Mutating a nanobody against 50S ribosomal protein L7

The starting design was a 118-residue nanobody (VHH), modelled against a helix and a neighbouring strand of its target, 50S ribosomal protein L7 from Bacillota. All structures and binding outcomes described here were predicted by computation, and none was measured.

Target sequence: MNKQIANLLGLCQRAGKLLTGDALVKNTIKKDKALLVLLATDASERTKKEFYRMAQVNEITVYEIGTKVDFGWAVGKSQRAAVVVTDENFSRGIIELIERGEA

Starting design: QVQLVESGGGLVQAGGSLRLSCAASRSNKSIRYIGWYRQAPGKQRELVADIFYNGIAIYADSVKGRFTIARDNAKNTAYLQMNSLKPEDTAVYYCNAIAVTIKAEFLWGQGTQVTVSS

In silico complex, binder last:
């Protein structure tokens, strides 16, 4: 995971705008509070499919980046298959870093 | 932009069969999942069948043993063979695909009416 993305995730979490944990993430997606889902590349196909389908129904942007370990390190917790961002400015900033890293 | 081109559907007698097709425009190896949802009047849209790039398929309990989904990755096309059709299978069937490189793109077809008469 790009260090700038990891740092921004850490800031997002400290600001109370990043949610982790499968149940909480799924609930946030269902209540239409999620603006961006980040999904670990090494999450199981069953887990990925579940998050993709939920995000699709709720029209939420999804990027597949990093690993479960990367997400855990970025937020100072154990491994995470997915994280959700609930803030527009953080979501935009994270997306810009992801897309810039491709160039 | 990837587009879904649907075909098949129509009116059929109970016990009959139909085959739906869904082709994603342009060759795109990032079509990770493709399948069908259906929606009957007054009901919520529900998953019917879904197939992953590697051929693993998932079916709703209500269609297991009667419907078969397959995909041709060279043509970016999925096929839903619907056998032993029942009046409760009457619905609009929507092709759905998820294309992923690093960003997920969610694609829906316009829908195809399937009507099963008793």
């Amino acid at each position: 995971m790009n260090k700038q993305i990891a740092n921004l995730l850490g800031l997002c979490q400290r600001a109370g705008k990043l949610l982790t944990g499968d149940a909480l993430v799924k609930n946030t997606i269902k209540k239409d509070k999620a603006l961006l889902v980040l999904l670990a590349t090494d999450a199981s196909e069953r887990t990925k499919k579940e998050f993709y389908r939920m995000a699709q129904v709720n029209e939420i942007t999804v990027y597949e980046i990093g690993t479960k370990v990367d997400f855990g390190w970025a937020v100072g917790k154990s491994q995470r298959a997915a994280v959700v961002v609930t803030d527009e400015n953080f979501s935009r900033g994270i997306i810009e870093l992801i897309e810039r890293g491709e160039a | 932009q990837v587009q879904l081109v649907e075909s098949g559907g129509g009116l059929v007698q109970a016990g009959g069969s139909l085959r739906l097709s869904c082709a994603a425009s342009r060759s795109n190896k990032s079509i990770r999942y493709i399948g069908w949802y259906r929606q009957a009047p007054g009901k919520q849209r529900e998953l019917v069948a879904d197939i992953f790039y590697n051929g693993i398929a998932i079916y709703a309990d209500s269609v297991k043993g009667r419907f078969t989904i397959a995909r041709d990755n060279a043509k970016n096309t999925a096929y839903l063979q619907m056998n032993s059709l029942k009046p409760e299978d009457t619905a609009v069937y929507y092709c759905n695909a998820i294309a992923v490189t690093i960003k997920a793109e969610f694609l829906w077809g316009q829908g195809t009416q399937v009507t099963v008469s008793s």

Residues are numbered sequentially along each chain, without an antibody numbering scheme. The target helix presented Glu45, Lys48, Lys49, Tyr52, Arg53, Ala55 and Gln56 to the binder's three complementarity-determining loops (CDR1 to CDR3) and part of its framework. Here binder Asp50 formed salt bridges with target Lys49 and Arg53, and binder Tyr37 and Asn96 added hydrogen bonds. CDR3 also ran alongside the target strand, its backbone hydrogen-bonded to that of Val62 and Glu64. Each variant was made from, and compared with, the best design at that point, called the parent.

1. R32S shortened a CDR1 arginine that formed a salt bridge with target Glu64 but also lay near the positive charge of target Lys48. The variant scored below the parent. Serine made no lasting contact with the target, which suggested that the salt bridge was worth more than any relief from charge repulsion.

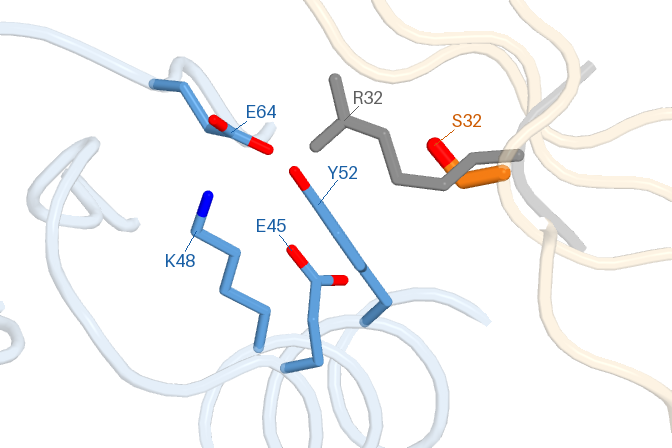
R32S, with the old side chain in gray, the new one in orange, and target Glu45, Lys48, Tyr52 and Glu64 in blue. Throughout, dashed lines are the polar contacts of just the one model drawn; the text counts only contacts that most of the models share.

2. Y33D replaced the next CDR1 residue, a tyrosine that hydrogen-bonded to target Glu45 and rested against target Lys49 and Tyr52. Predicted binding was weaker. The binder could no longer be placed reliably, so its contacts could not be read. A short carboxylate probably could not substitute for a broad ring against the helix.

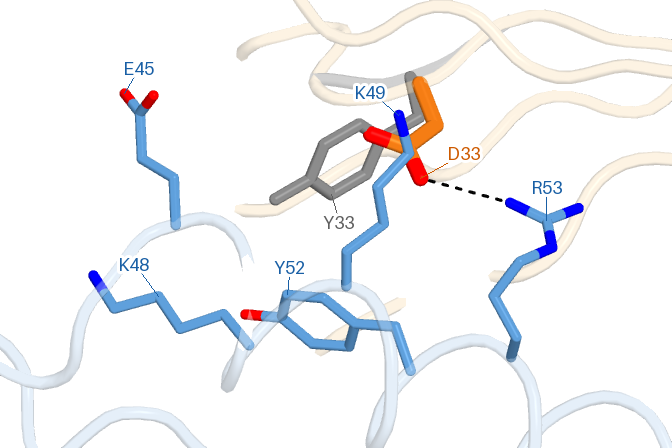
Y33D beside target Glu45, Lys48, Lys49, Tyr52 and Arg53.

3. F106G removed a CDR3 side chain that lay against target Ala55 and Gln56. This variant came out behind in the prediction, and its position on the target was uncertain. Glycine offers no side chain for packing and makes a loop more flexible, and either effect may have contributed.

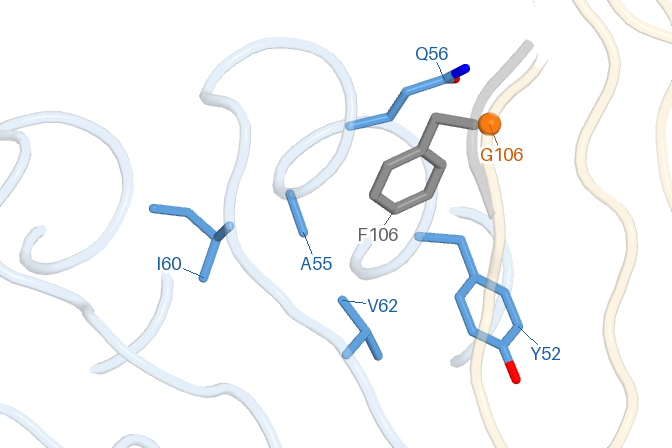
F106G with target Tyr52, Ala55, Gln56, Ile60 and Val62.

4. F106Y added a hydroxyl to the same ring over target Ala55 and Gln56. The mutation was computed to be unfavorable. Tyrosine still touched Gln56 and hydrogen-bonded to the backbone of target Ile60, but it left Ala55, and binder Ala104 stopped packing against target Val62. Accommodating the hydroxyl apparently disturbed the nonpolar fit.

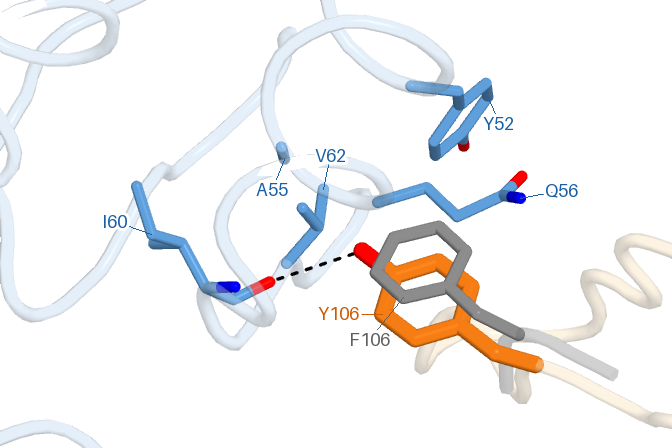
F106Y among target Tyr52, Ala55, Gln56, Ile60 and Val62.

5. Y33W put a larger ring in place of the tyrosine that met target Glu45, Lys49 and Tyr52. The variant scored about level with the parent and was not kept. Tryptophan retained only the contact with Lys49, so the contacts alone did not explain why it was tolerated.

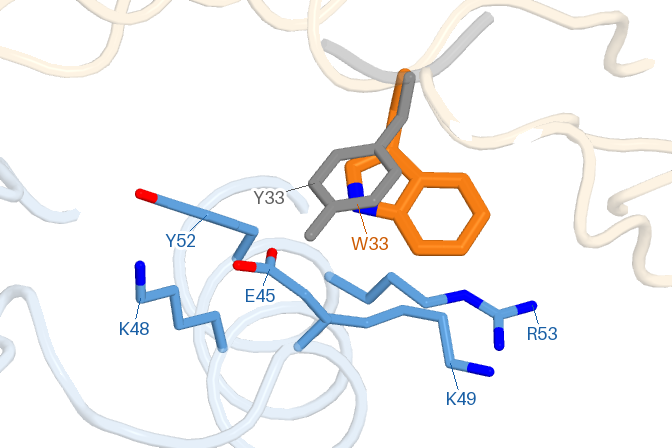
Y33W with target Glu45, Lys48, Lys49, Tyr52 and Arg53.

6. A104V enlarged a CDR3 alanine that touched target Tyr52 and Val62 and shared a backbone hydrogen bond with Val62. The variant outperformed the parent in silico and replaced it. Valine preserved these interactions and also reached target Glu64, although binder Val100 lost contact with Tyr52. The added methyl groups probably filled spare room between the target's helix and strand.

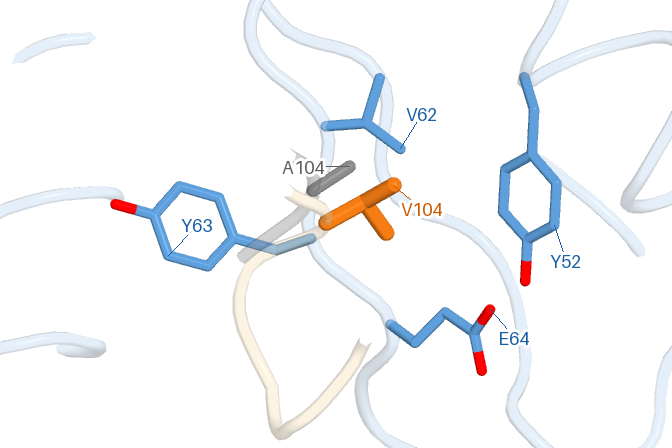
A104V against target Tyr52, Val62, Tyr63 and Glu64.

7. Y33F removed the hydroxyl from binder Tyr33, which in the new parent lay against target Lys49 and Tyr52. Predicted binding was weaker, although phenylalanine touched the same residues. The starting design's hydrogen bond to target Glu45 suggested a role for the hydroxyl, but that bond was not seen in this parent, leaving the cause uncertain.

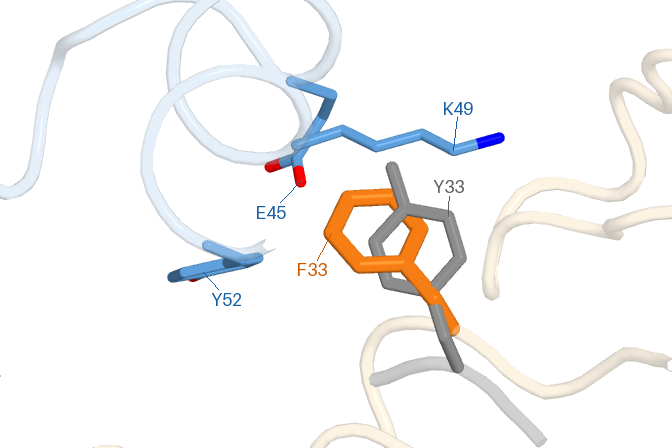
Y33F near target Glu45, Lys49 and Tyr52.

8. F106Y was tried again with Val104 present, where the phenylalanine contacted target Tyr52, Ala55, Gln56 and Val62. The variant scored below the parent. Tyrosine hydrogen-bonded to the backbone of Tyr52 and stayed against Tyr52 and Gln56, but lost Ala55 and Val62. In both backgrounds, a new hydrogen bond seemed a poor exchange for nonpolar packing.

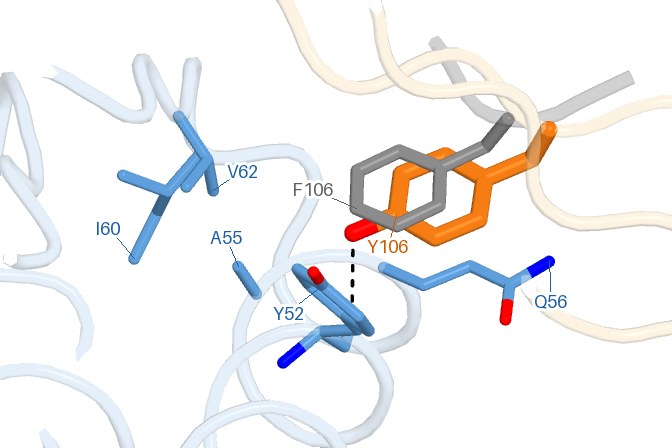
F106Y beside target Tyr52, Ala55, Gln56, Ile60 and Val62.

9. Y33N exchanged the CDR1 ring lying on target Lys49 and Tyr52 for a small, neutral amide. It came out far behind in the prediction, with no dependable binding geometry. Taken with the aspartate result, this suggested that polarity without an aromatic ring was insufficient here, whether or not the side chain was charged.

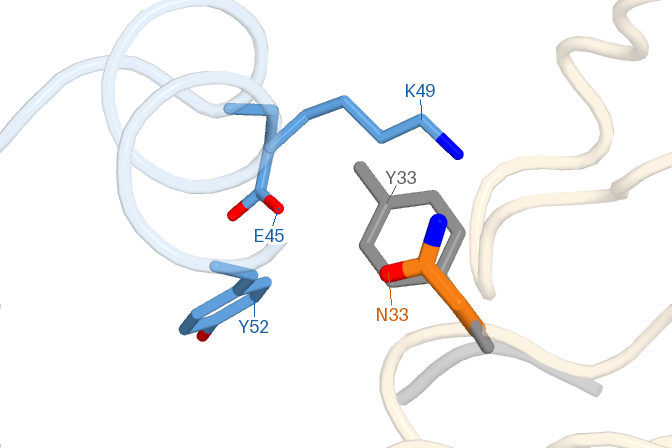
Y33N with target Glu45, Lys49 and Tyr52.

10. K103N altered a CDR3 lysine that leaned on Tyr63 of the target strand. Predicted binding was much weaker, and the complex could not be modelled with confidence. Lysine's long hydrocarbon stem and terminal charge can both suit an aromatic ring. Asparagine may have lost that fit or unsettled the backbone pairing on either side.

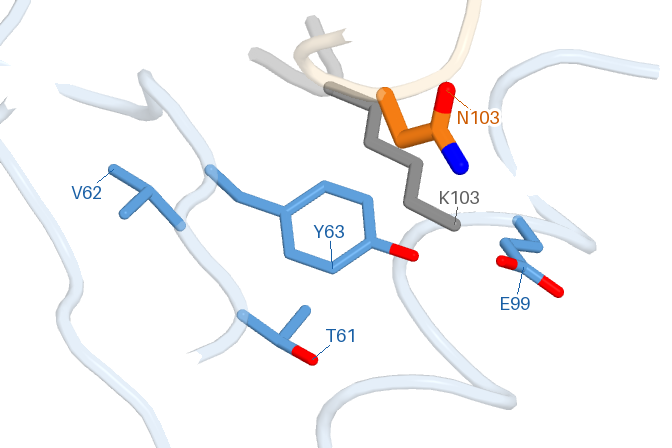
K103N alongside target Thr61, Val62, Tyr63 and Glu99.

11. F52H changed a CDR2 phenylalanine that rested against target Glu45. The mutation was computed to be favorable and was carried forward with A104V. Histidine formed a hydrogen bond to Glu45. A ring able to donate such a bond was probably a better neighbour for the carboxylate than a purely nonpolar one.

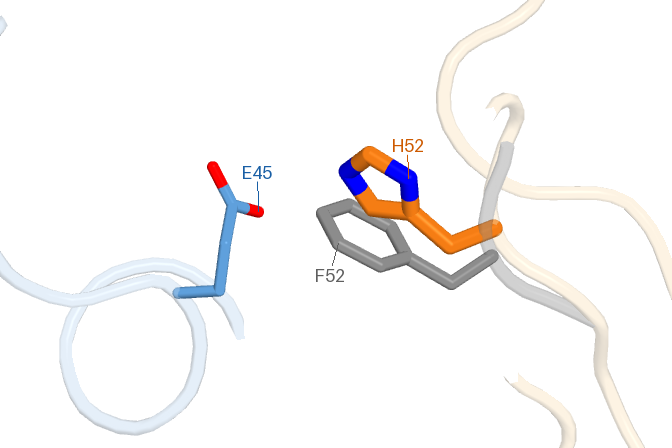
F52H next to target Glu45.

12. Y33F was revisited in the His52 parent, where the tyrosine hydrogen-bonded to target Glu45 as well as touching Lys49 and Tyr52. The variant scored far below the parent. Phenylalanine lay against target Glu45, Lys48, Lys49 and Tyr52, but the whole binder moved. Its His52 switched hydrogen-bond partners from target Glu45 to Glu64, its Asn96 lost the bond to target Gln56, and its Tyr37 gained one to target Lys49. The hydroxyl may therefore have helped to hold the binder in register.

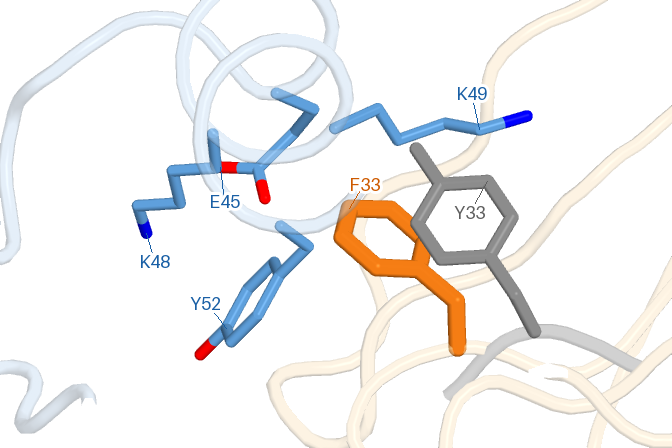
Y33F among target Glu45, Lys48, Lys49 and Tyr52.

13. I102G stripped the side chain from a CDR3 isoleucine that touched target Tyr63 and Glu102 and paired through its backbone with target Glu64. Predicted binding was essentially unchanged, and the parent was retained. Glycine lost the packing but kept the backbone hydrogen bond, which appeared to be this position's main contribution.

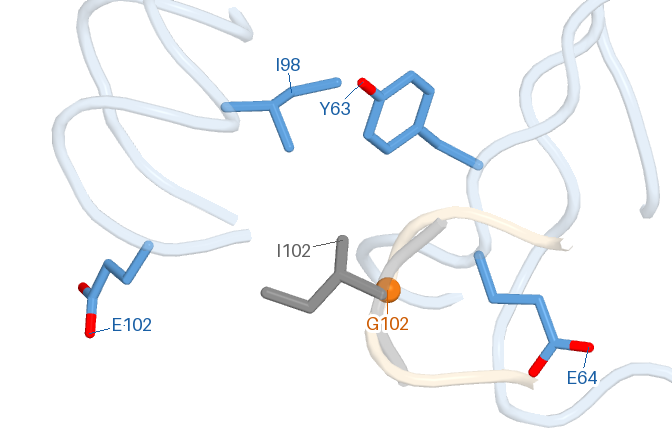
I102G with target Tyr63, Glu64, Ile98 and Glu102.

14. R32Y replaced the CDR1 arginine near target Lys48, which by now packed against and hydrogen-bonded to target Tyr52 while still bridging to Glu64. The variant underperformed in silico. The new ring only grazed Tyr52 and Glu64, and binder Asn96 lost its hydrogen bond to target Gln56. As with serine, loss of the charge pair was a likely cause.

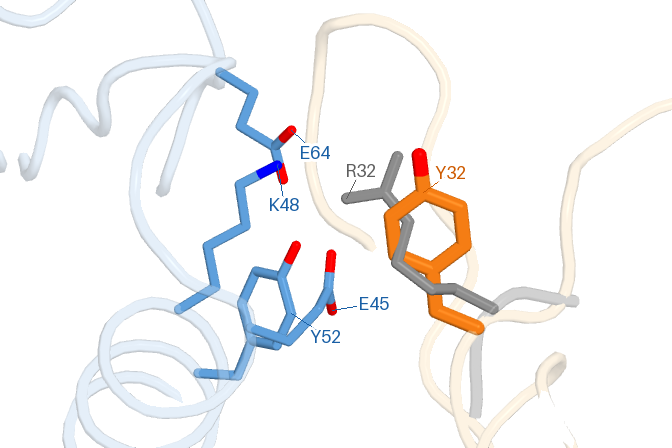
R32Y near target Glu45, Lys48, Tyr52 and Glu64.

15. I98V trimmed one carbon from a CDR3 isoleucine in contact with target Tyr52. It came out about even in the prediction and was not adopted. Valine still reached Tyr52, and binder framework residue Trp108 gained a hydrogen bond to target Gln56. A slightly smaller hydrophobic side chain seemed adequate.

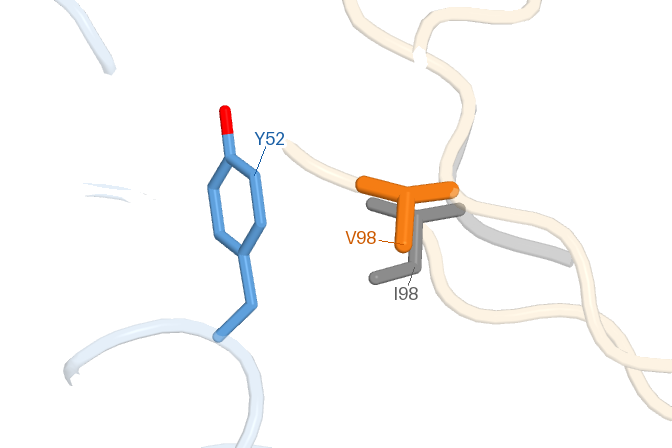
I98V beside target Tyr52.

16. I102V shortened the isoleucine that met target Tyr63 and Glu102 and bonded to the backbone of Glu64. The mutation was computed to be roughly neutral, so isoleucine stayed. Like glycine, valine kept only the backbone hydrogen bond, supporting the inference that this side chain mattered little.

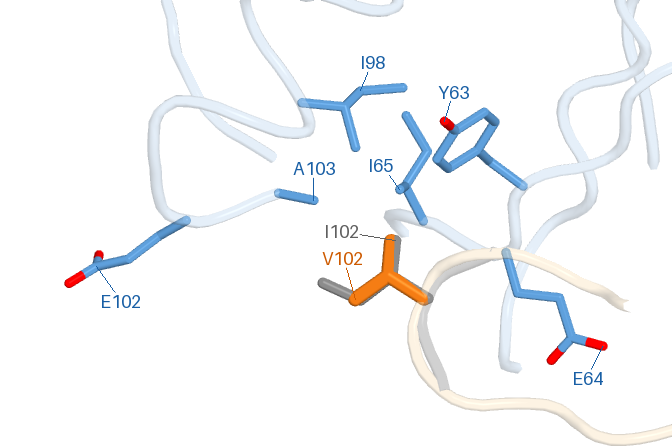
I102V with target Tyr63, Glu64, Ile65, Ile98, Glu102 and Ala103.

17. I58E introduced a negative charge at a CDR2 position where isoleucine only brushed target Lys49. Predicted binding was stronger, and the variant became the parent. Glutamate formed salt bridges with target Lys49 and Arg53, the basic residues also engaged by binder Asp50. The gain probably came from giving an underused position a charge complementary to the helix.

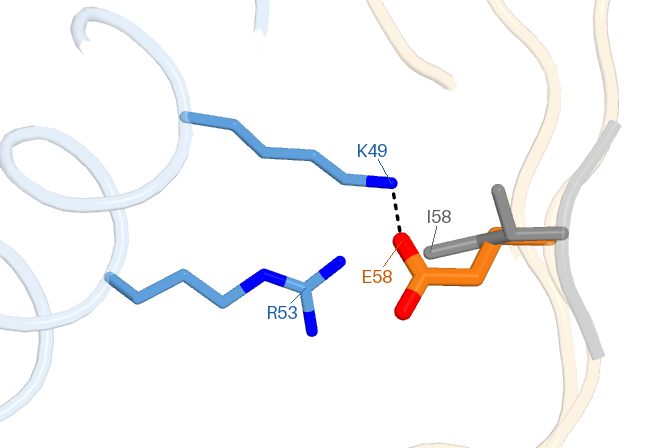
I58E facing target Lys49 and Arg53.

18. I98E introduced a negative charge in CDR3, replacing the isoleucine against target Tyr52. The mutation was computed to be strongly unfavorable. Glutamate still touched Tyr52, and binder Arg32 gained packing there, but binder Tyr33, Val100 and Phe106 lost their respective contacts with target Tyr52, Glu64 and Ala55. Since valine had been tolerated, the likely problem was a carboxylate in nonpolar surroundings.

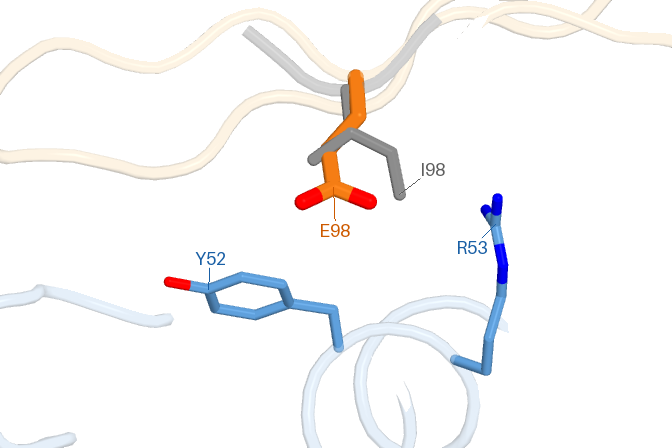
I98E near target Tyr52 and Arg53.

19. V100P placed proline at a CDR3 position where valine packed against target Glu64. The variant came out behind the parent in the prediction. Proline made only glancing contact with target Tyr52 and Glu64, although binder Val104 regained packing against Glu64. Poorer local contact or proline's restricted backbone may have been responsible.

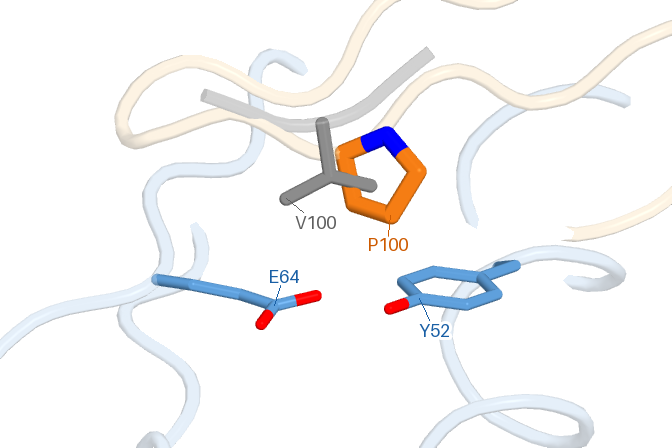
V100P with target Tyr52 and Glu64.

The best design overall carried A104V, F52H and I58E. It scored far above the starting design, and its interface was predicted with confidence.

Final design: QVQLVESGGGLVQAGGSLRLSCAASRSNKSIRYIGWYRQAPGKQRELVADIHYNGIAEYADSVKGRFTIARDNAKNTAYLQMNSLKPEDTAVYYCNAIAVTIKVEFLWGQGTQVTVSS

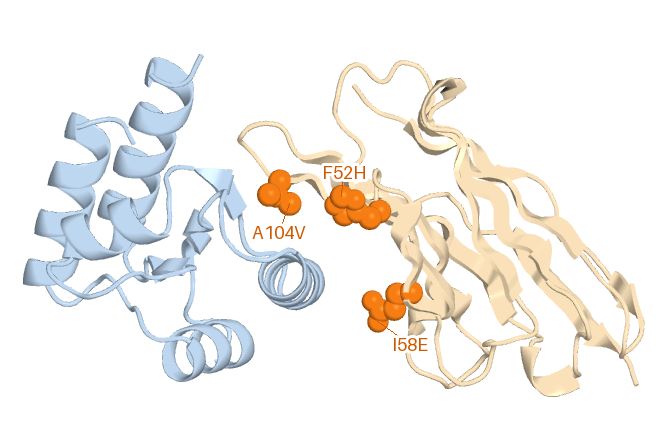
The final complex, with the target in pale blue, the binder in pale orange, and the side chains changed by F52H, I58E and A104V as orange spheres.

Along the charged part of the target helix, the predictions favored complementary polar groups: acidic binder residues at 50 and 58 for target Lys49 and Arg53, and histidine at binder position 52 for target Glu45. Binder position 33 did best with a large aromatic ring bearing a polar group, either tyrosine or tryptophan. Arginine was preferred at binder position 32, within reach of target Glu64.

Around target Tyr52, Ala55 and Val62, the predictions favored nonpolar CDR3 side chains: isoleucine or valine at 98, valine at 104 and phenylalanine at 106. Along the target strand, the modelled interface relied on backbone pairing from binder positions 102 and 104, with binder Lys103 against target Tyr63, while the side chain at 102 was largely dispensable. The binder changes to avoid, by these predictions, were serine or tyrosine at 32, phenylalanine or small polar residues at 33, glutamate at 98, proline at 100, asparagine at 103, and glycine or tyrosine at 106.